User: The target is an anti-sigma factor antagonist from Actinoplanes, possibly a single domain of it: MLPAPLWSAQVAAHDHTHTVTITGELDLHGADALRLLLIAELDTGDLSTVIADLADVTFLDSAALGALIRAYQHADDTGRQFLVRNPSRPVQRILEITGVNDILNPPADIKE

The starting design is this 91-residue minibinder: HRRRRRRSEEEERIIRLIQRVVSYYFDELREYRRRRRRESRRERRRYLDFIDDLSQEARRLGIAIAAGGGVSEEEIFEILERKVRDFLASA

The predicted pose of the binder on its target:
């Protein structure tokens, strides 16, 4: 039995939206894997939106923040949409202090 | 276990340094964003590139500390502060 990873991700598809639910602690070791996972989902053919659901993310470091930013930039470059949703209070504070919350986690009513 | 704990402690310190630098300039960065509330795609990308660059530098410096480099917390703050100042000056 291999040791449990520090984080996991589950993908659920609904219409043209894939929601990647992330659980655990995102640190330096997981940031590259997270970035590649999100980009792979964004490159799925009949997709318009990827949502990273952060409700169960307990910790976000600088490398994981970079992974989210790079996923957003990739979506923007390819005509797709990338969003984060449900950040915990500490994670949301990082997003707000760095000034990226209104870009990565815009209010839900603007999508309509 | 101790090595994982030490590495985790260093990453937390680096995040706190980023938070301190960004918080020190929070009003200026917020004013920059407020002035460009309906910013163009180019301006949004420029800001995201800045934050990504800041995060990458903080990660690089954190790795250097973990490897036993001679970089002090004050030197890291100065390096990150210069990046913020350069960004604000080029806006």

How does it sit?

Model: Two binder helices form the interface. The first runs past the target's Phe59, Asp61 and Ile97. The second lies against the target's Ile69, Tyr72, Thr98 and Val100, with salt bridges to Arg70, Asp76 and Asp77. All structures and binding effects here are computed, not measured, and may be mistaken.

User: The first design is I51L+S55V, on helix 2. Ile51 packs against the target's Ile69, Thr98 and Val100, while Ser55 grazes its Ser62 and Leu65. How does the predicted interaction change?

Model: It is essentially unaltered, so the start remains the incumbent. Leu51 keeps the same partners and Val55 rests on the target's Ser62, though the binder's Leu48 loses Val100. Leucine seems a tolerable substitute, being similarly sized and nonpolar.

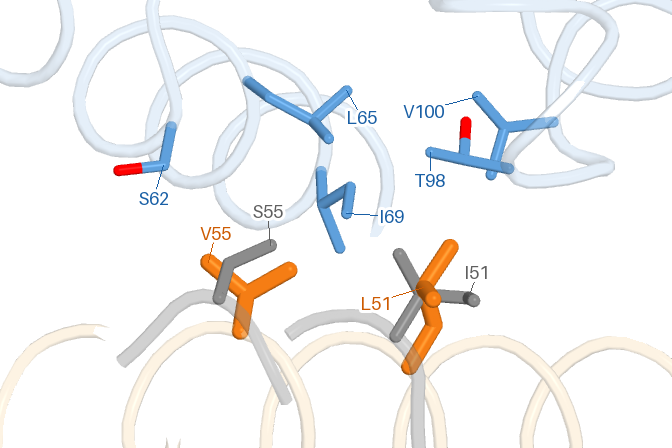
I51L+S55V beside the target's Ser62, Ile69, Thr98 and Val100, with old side chains gray, new ones orange and target residues blue. These views use one predicted model apiece and draw its polar contacts as dashes; the text follows the consensus of the predictions, so the two can differ.

User: D49E+I51E changes Ile51 along with Asp49, which hydrogen-bonds to the target's Gln73. Does it weaken or strengthen the modelled association?

Model: It weakens it greatly, and no reliable pose emerges. Burying a carboxylate against the target's Ile69 and Val100 is the likely cost, though Glu49 may contribute.

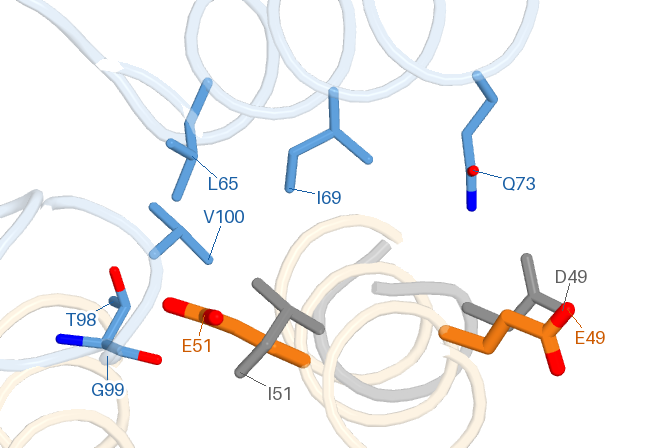
D49E+I51E laid onto the incumbent's pose, near the target's Ile69, Gln73 and Val100.

User: Glu39, on helix 1, has no lasting target contact. True or false: E39S is predicted to outperform the incumbent.

Model: False, they roughly tie. Ser39 makes no lasting contact either, which probably explains the indifference.

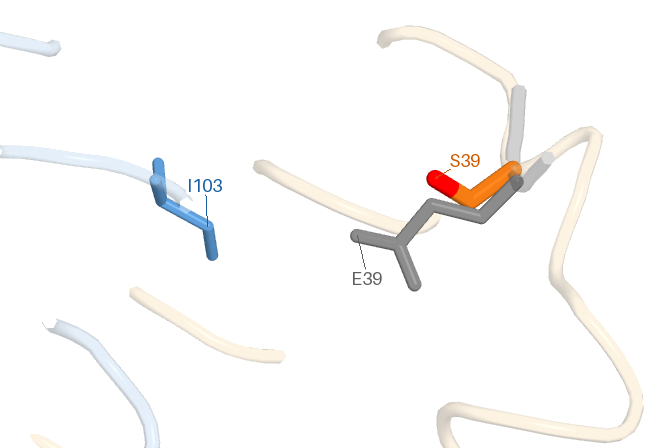
E39S with the target's Ile103.

User: On helix 2, Asp52 forms a salt bridge with the target's Arg70, which Gln56 just brushes. What does D52E+Q56E do to the computed interaction?

Model: It leaves it about the same. Glu52 keeps the bridge and adds packing on Arg70, while Glu56 makes no steady contact. The charge pairing is preserved, and the extra reach brings no evident benefit.

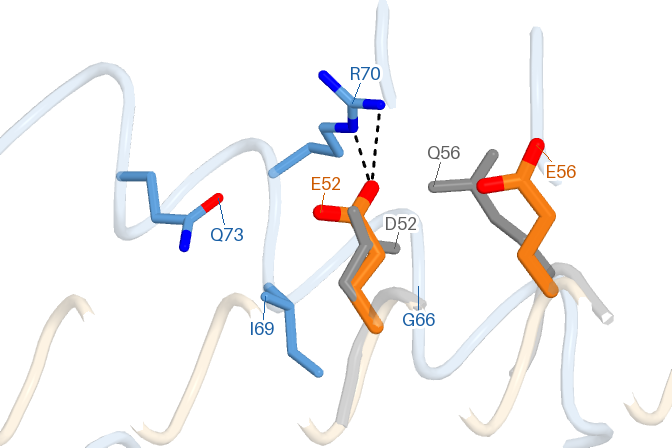
D52E+Q56E near the target's Ile69, Arg70 and Gln73.

User: Glu12, on helix 1, leans on the target's Phe59, and Arg41, on helix 2, packs and pairs with its Asp76. Is E12F+R41N expected to strengthen or weaken binding?

Model: Neither. Phe12 still meets Phe59, Asn41 only skims Asp76, and the binder's Val22 picks up the target's Thr98. Either that salt bridge matters little or the new packing offsets its loss.

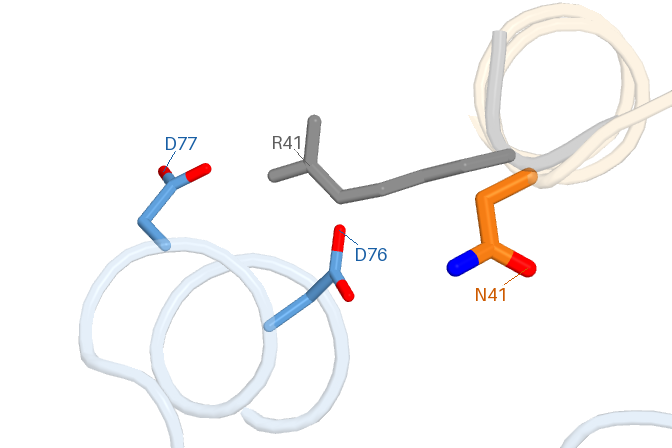
R41N by the target's Asp76 and Asp77.

User: Arg45, on helix 2, lies against the target's Gln73 and pairs with its Asp77. True or false: R45N should beat the incumbent in the predictions.

Model: False, they are about level. Asn45 hardly reaches the target's Gln73 and Asp76, and the binder's Arg59 loses Ala63. The bridge appears dispensable, perhaps because water competes for charges at an interface's rim.

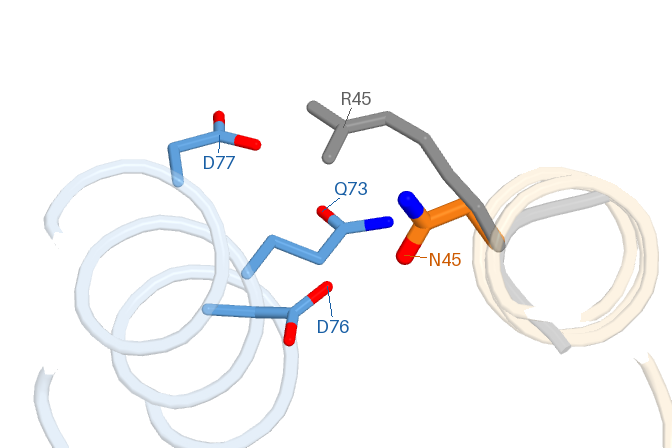
R45N near the target's Gln73, Asp76 and Asp77.

User: D49Q+I51F replaces the hydrogen-bond partner of the target's Gln73 and the isoleucine against its Ile69, Thr98 and Val100. How is the modelled interaction affected?

Model: It is sharply diminished, with no dependable pose. Phenylalanine is nonpolar, but its rigid ring may be too bulky here. The change at 49 could share the blame.

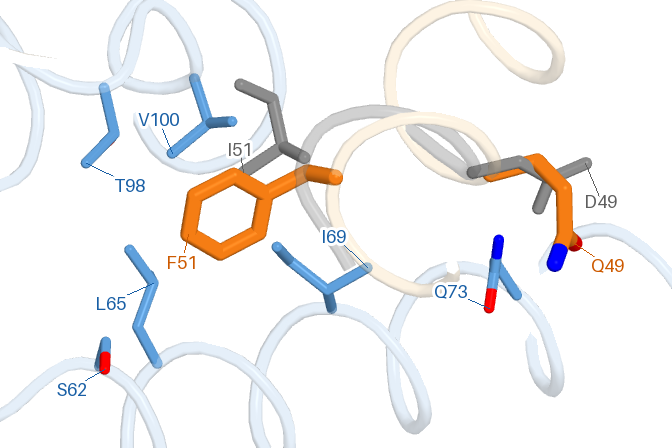
D49Q+I51F with the target's Leu65, Ile69, Gln73 and Val100.

User: F26M+I51Q changes that same isoleucine plus Phe26, a helix 1 residue without steady target contact. Does predicted binding rise or fall?

Model: It falls, and the pose is uncertain. A polar amide probably suits the nonpolar patch poorly, although replacing Phe26 might also disturb the binder's own packing.

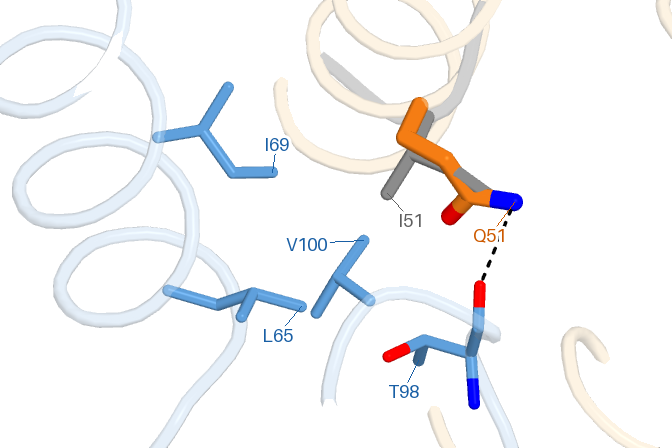
I51Q among the target's Leu65, Ile69, Thr98 and Val100.

User: Glu12 touches the target's Phe59, and Ser55 barely reaches its Ser62 and Leu65. True or false: E12R+S55Q would surpass the incumbent in computed binding.

Model: True, and it becomes the incumbent. Arg12 stays on Phe59 and Gln55 packs against Ser62. Glutamine may fill a gap, and arginine may suit an aromatic ring with the target's Asp61 nearby, but the two effects cannot be separated.

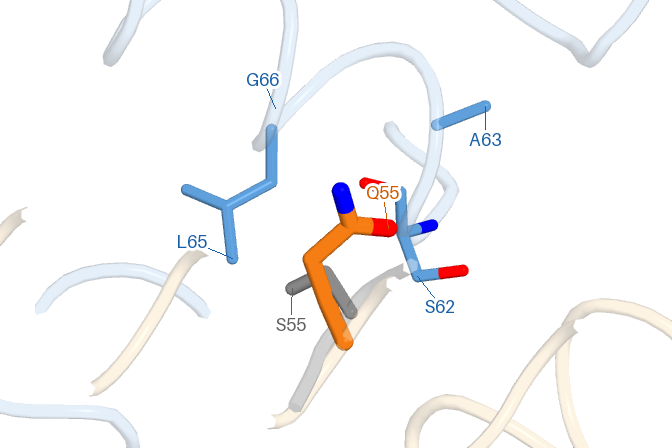
S55Q beside the target's Ser62, Ala63, Leu65 and Gly66.

User: Now Arg44, on helix 2, hydrogen-bonds to the target's Tyr72 and touches Ile103, while Asp52 touches Ile69 and pairs with Arg70. How does R44K+D52E alter the predicted interaction?

Model: It diminishes it. Lys44 keeps Ile103 but loses Tyr72. Glu52 retains its partners, and the binder's Gln55 gains a hydrogen bond to the target's Ser62 backbone. Since D52E appeared in an earlier tie, suspicion falls on losing arginine's broad, hydrogen-bonding tip.

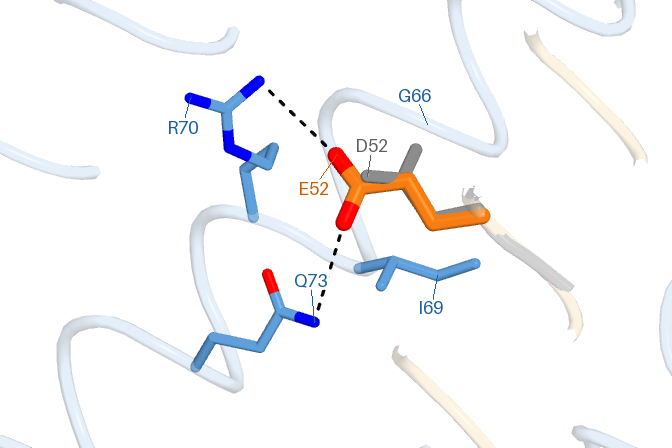
D52E with the target's Gly66, Ile69, Arg70 and Gln73.

User: On helix 1, Arg7 currently has no steady partner, and Arg33 hydrogen-bonds to the backbone of the target's Gly99. Does R7Y+R33Y strengthen or weaken the modelled association?

Model: It weakens it. Tyr7 only brushes the target's Asp27, Leu28 and Asp61, and Tyr33 trades the hydrogen bond for packing on Ile103. That trade may be poor, as may removing two positive charges near acidic target residues.

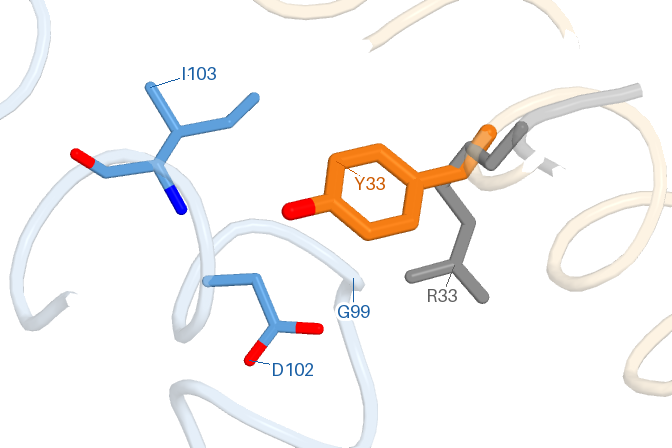
R33Y near the target's Gly99, Asp102 and Ile103.

User: Glu11, on helix 1, sits against the target's Asp61, a like charge. True or false: E11V is expected to bind better than the incumbent.

Model: False, it is predicted to bind worse. Val11 packs on the target's Phe59 and Asp61 without the repulsion, so the contacts don't explain the loss. Valine's lower helix propensity is one possibility.

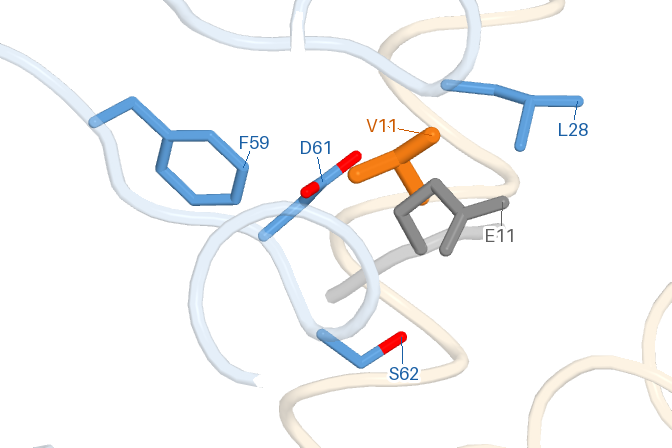
E11V beside the target's Phe59, Asp61 and Ser62.

User: Tyr47, on helix 2, hydrogen-bonds to the backbone of the target's Thr98 and covers Gly99 and Val100. What is the computed effect of Y47L?

Model: The interaction is greatly diminished, and no trustworthy pose remains. Leucine offers neither the hydroxyl nor the flat ring, and either may be needed against this stretch of backbone.

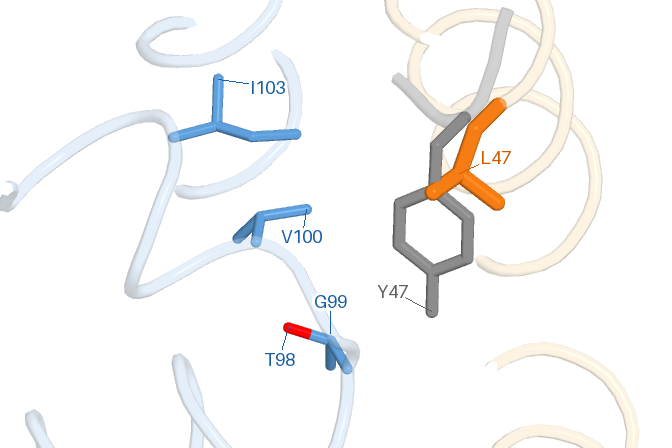
Y47L by the target's Thr98, Gly99 and Val100.

User: Gln19, on helix 1, rests on the target's Ile97, and Asp52 still touches its Ile69 and pairs with Arg70. Does Q19E+D52F loosen or tighten predicted binding?

Model: It tightens it, giving a new incumbent. Glu19 keeps Ile97 and adds a salt bridge to the target's Arg93. Phe52 spreads over the target's Gly66, Ile69 and Arg70, while the binder's Asp49 takes over pairing with Arg70. Glycine plausibly leaves room for the ring, though either change could drive the gain.

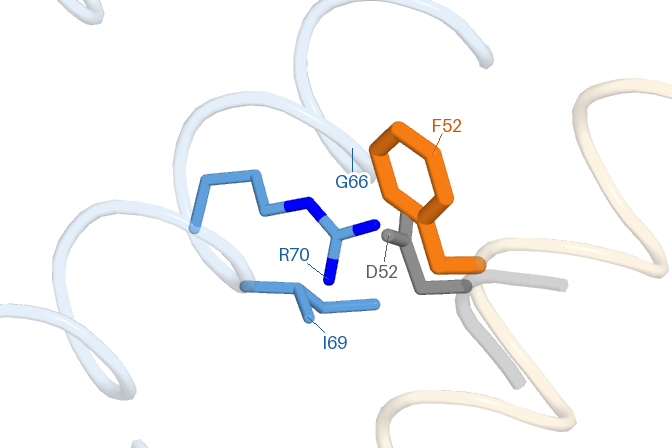
D52F against the target's Gly66, Ile69 and Arg70.

User: I51M+F52H changes the neighbours covering the target's Ile69, Thr98 and Val100, and its Gly66 and Arg70. True or false: it would outperform the incumbent in the model.

Model: False, it would underperform. Met51 misses Val100, and His52 hydrogen-bonds to Arg70 but leaves Ile69. The polar contact apparently cannot repay the lost nonpolar packing.

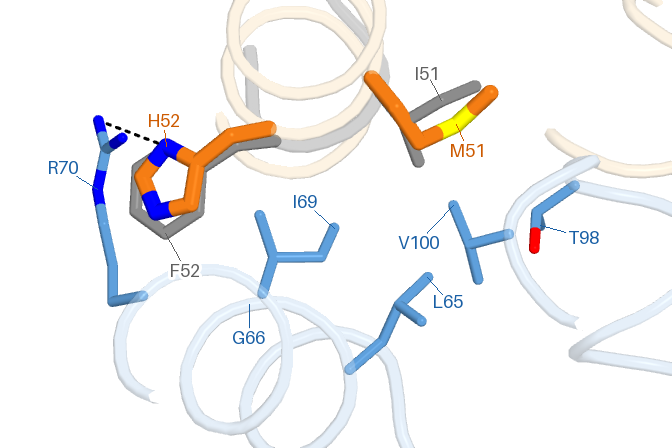
I51M+F52H with the target's Gly66, Ile69, Arg70 and Val100.

User: The binder's Asp27, on helix 1, has no steady target contact. How does D27E affect the predicted interaction?

Model: It enhances it, and this design becomes the incumbent. Glu27 has no steady contact either, though the binder's Ile15 gains packing on the target's Asp61. Any explanation is indirect: glutamate generally favors helices more than aspartate does.

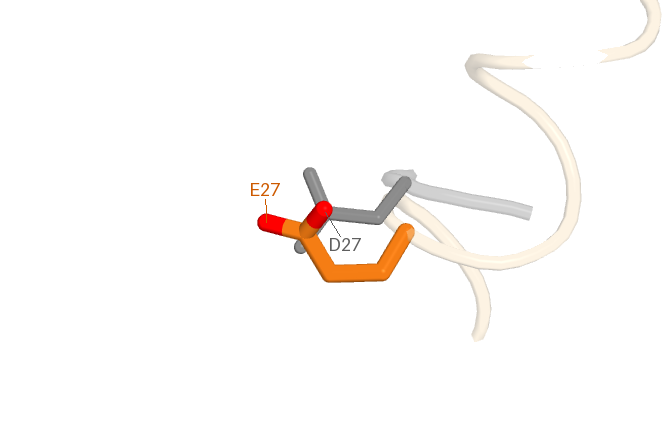
D27E, with no target residue close enough to draw.

User: Gln55 lies against the target's Ser62 and Gly66. Does Q55G strengthen or weaken the computed association?

Model: It weakens it greatly. Gly55 makes a backbone hydrogen bond to Ser62 and the binder's Arg7 gains one to the target's His29, but the binder's Glu11 loses its bond to Ser62. Glycine probably leaves a gap and loosens the helix.

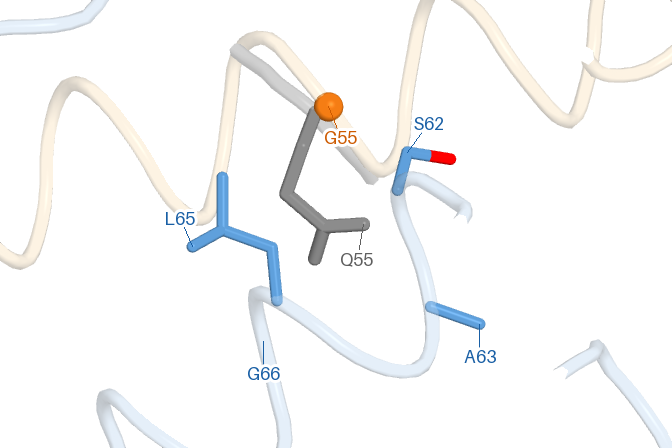
Q55G near the target's Ser62, Leu65 and Gly66.

User: Glu19 now touches the target's Ile97, and Phe52 its Gly66, Ile69 and Arg70. True or false: E19N+F52H is predicted to beat the incumbent.

Model: False, it falls far short. Asn19 only grazes the target's Ile94, Ile97 and Thr98, while His52 keeps the ring's partners and hydrogen-bonds to Arg70. The binder's Arg36 loses the target's Gly99, Asp102 and Ile103. Shorter asparagine may seat helix 1 poorly, but histidine features in both losses, so it is also suspect.

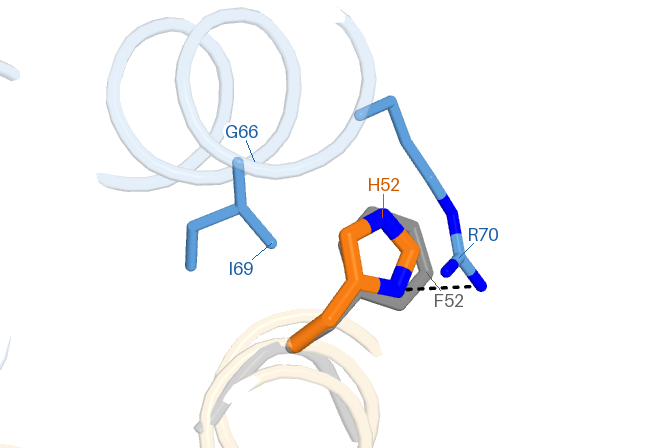
F52H beside the target's Gly66, Ile69 and Arg70.

User: Which design is best overall?

Model: The one carrying E12R+Q19E+D27E+D52F+S55Q, predicted to bind far better than the start, with a confidently modelled interface: HRRRRRRSEEERRIIRLIERVVSYYFEELREYRRRRRRESRRERRRYLDFIFDLQQEARRLGIAIAAGGGVSEEEIFEILERKVRDFLASA

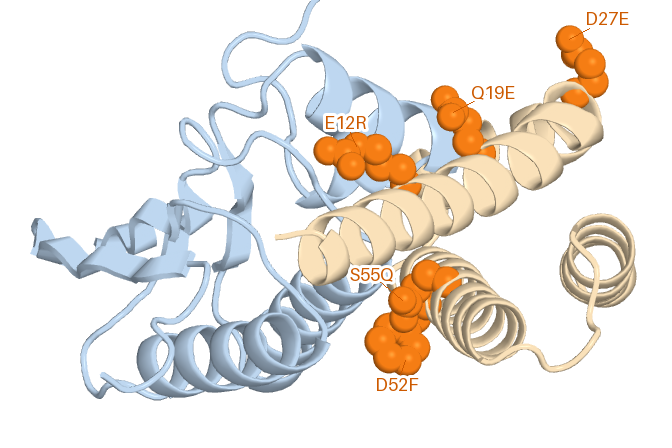
The final complex, with the target pale blue, the binder pale orange and side chains that differ from the start as orange spheres.

User: What does this target want from a binder?

Model: The predictions favor a snug nonpolar centre on helix 2. The binder's Leu48 and Ile51 cover the target's Ile69 and Val100, with leucine also tolerated at 51. Tyr47 supplies a ring and a hydrogen bond at the target's Thr98 and Gly99, and has the clearest individual support, together with Gln55 against the target's Ser62 and Gly66. Phenylalanine at 52 appears to suit the surface over the target's Gly66, Ile69 and Arg70.

Around that centre, the predictions favor long polar side chains: the binder's Glu11 near the target's Ser62, Arg12 on Phe59, Glu19 on Ile97, Arg33 by Gly99 and Arg44 at Tyr72, although most were tested only in pairs. Glutamate at binder position 27 seems to help indirectly, while the salt bridges from 41 and 45 look negotiable.

The modelled results argue against charged, polar or aromatic residues at binder position 51, and probably methionine there and histidine at 52, all judged from paired changes. Single changes warn against valine at 11, leucine at 47 and glycine at 55.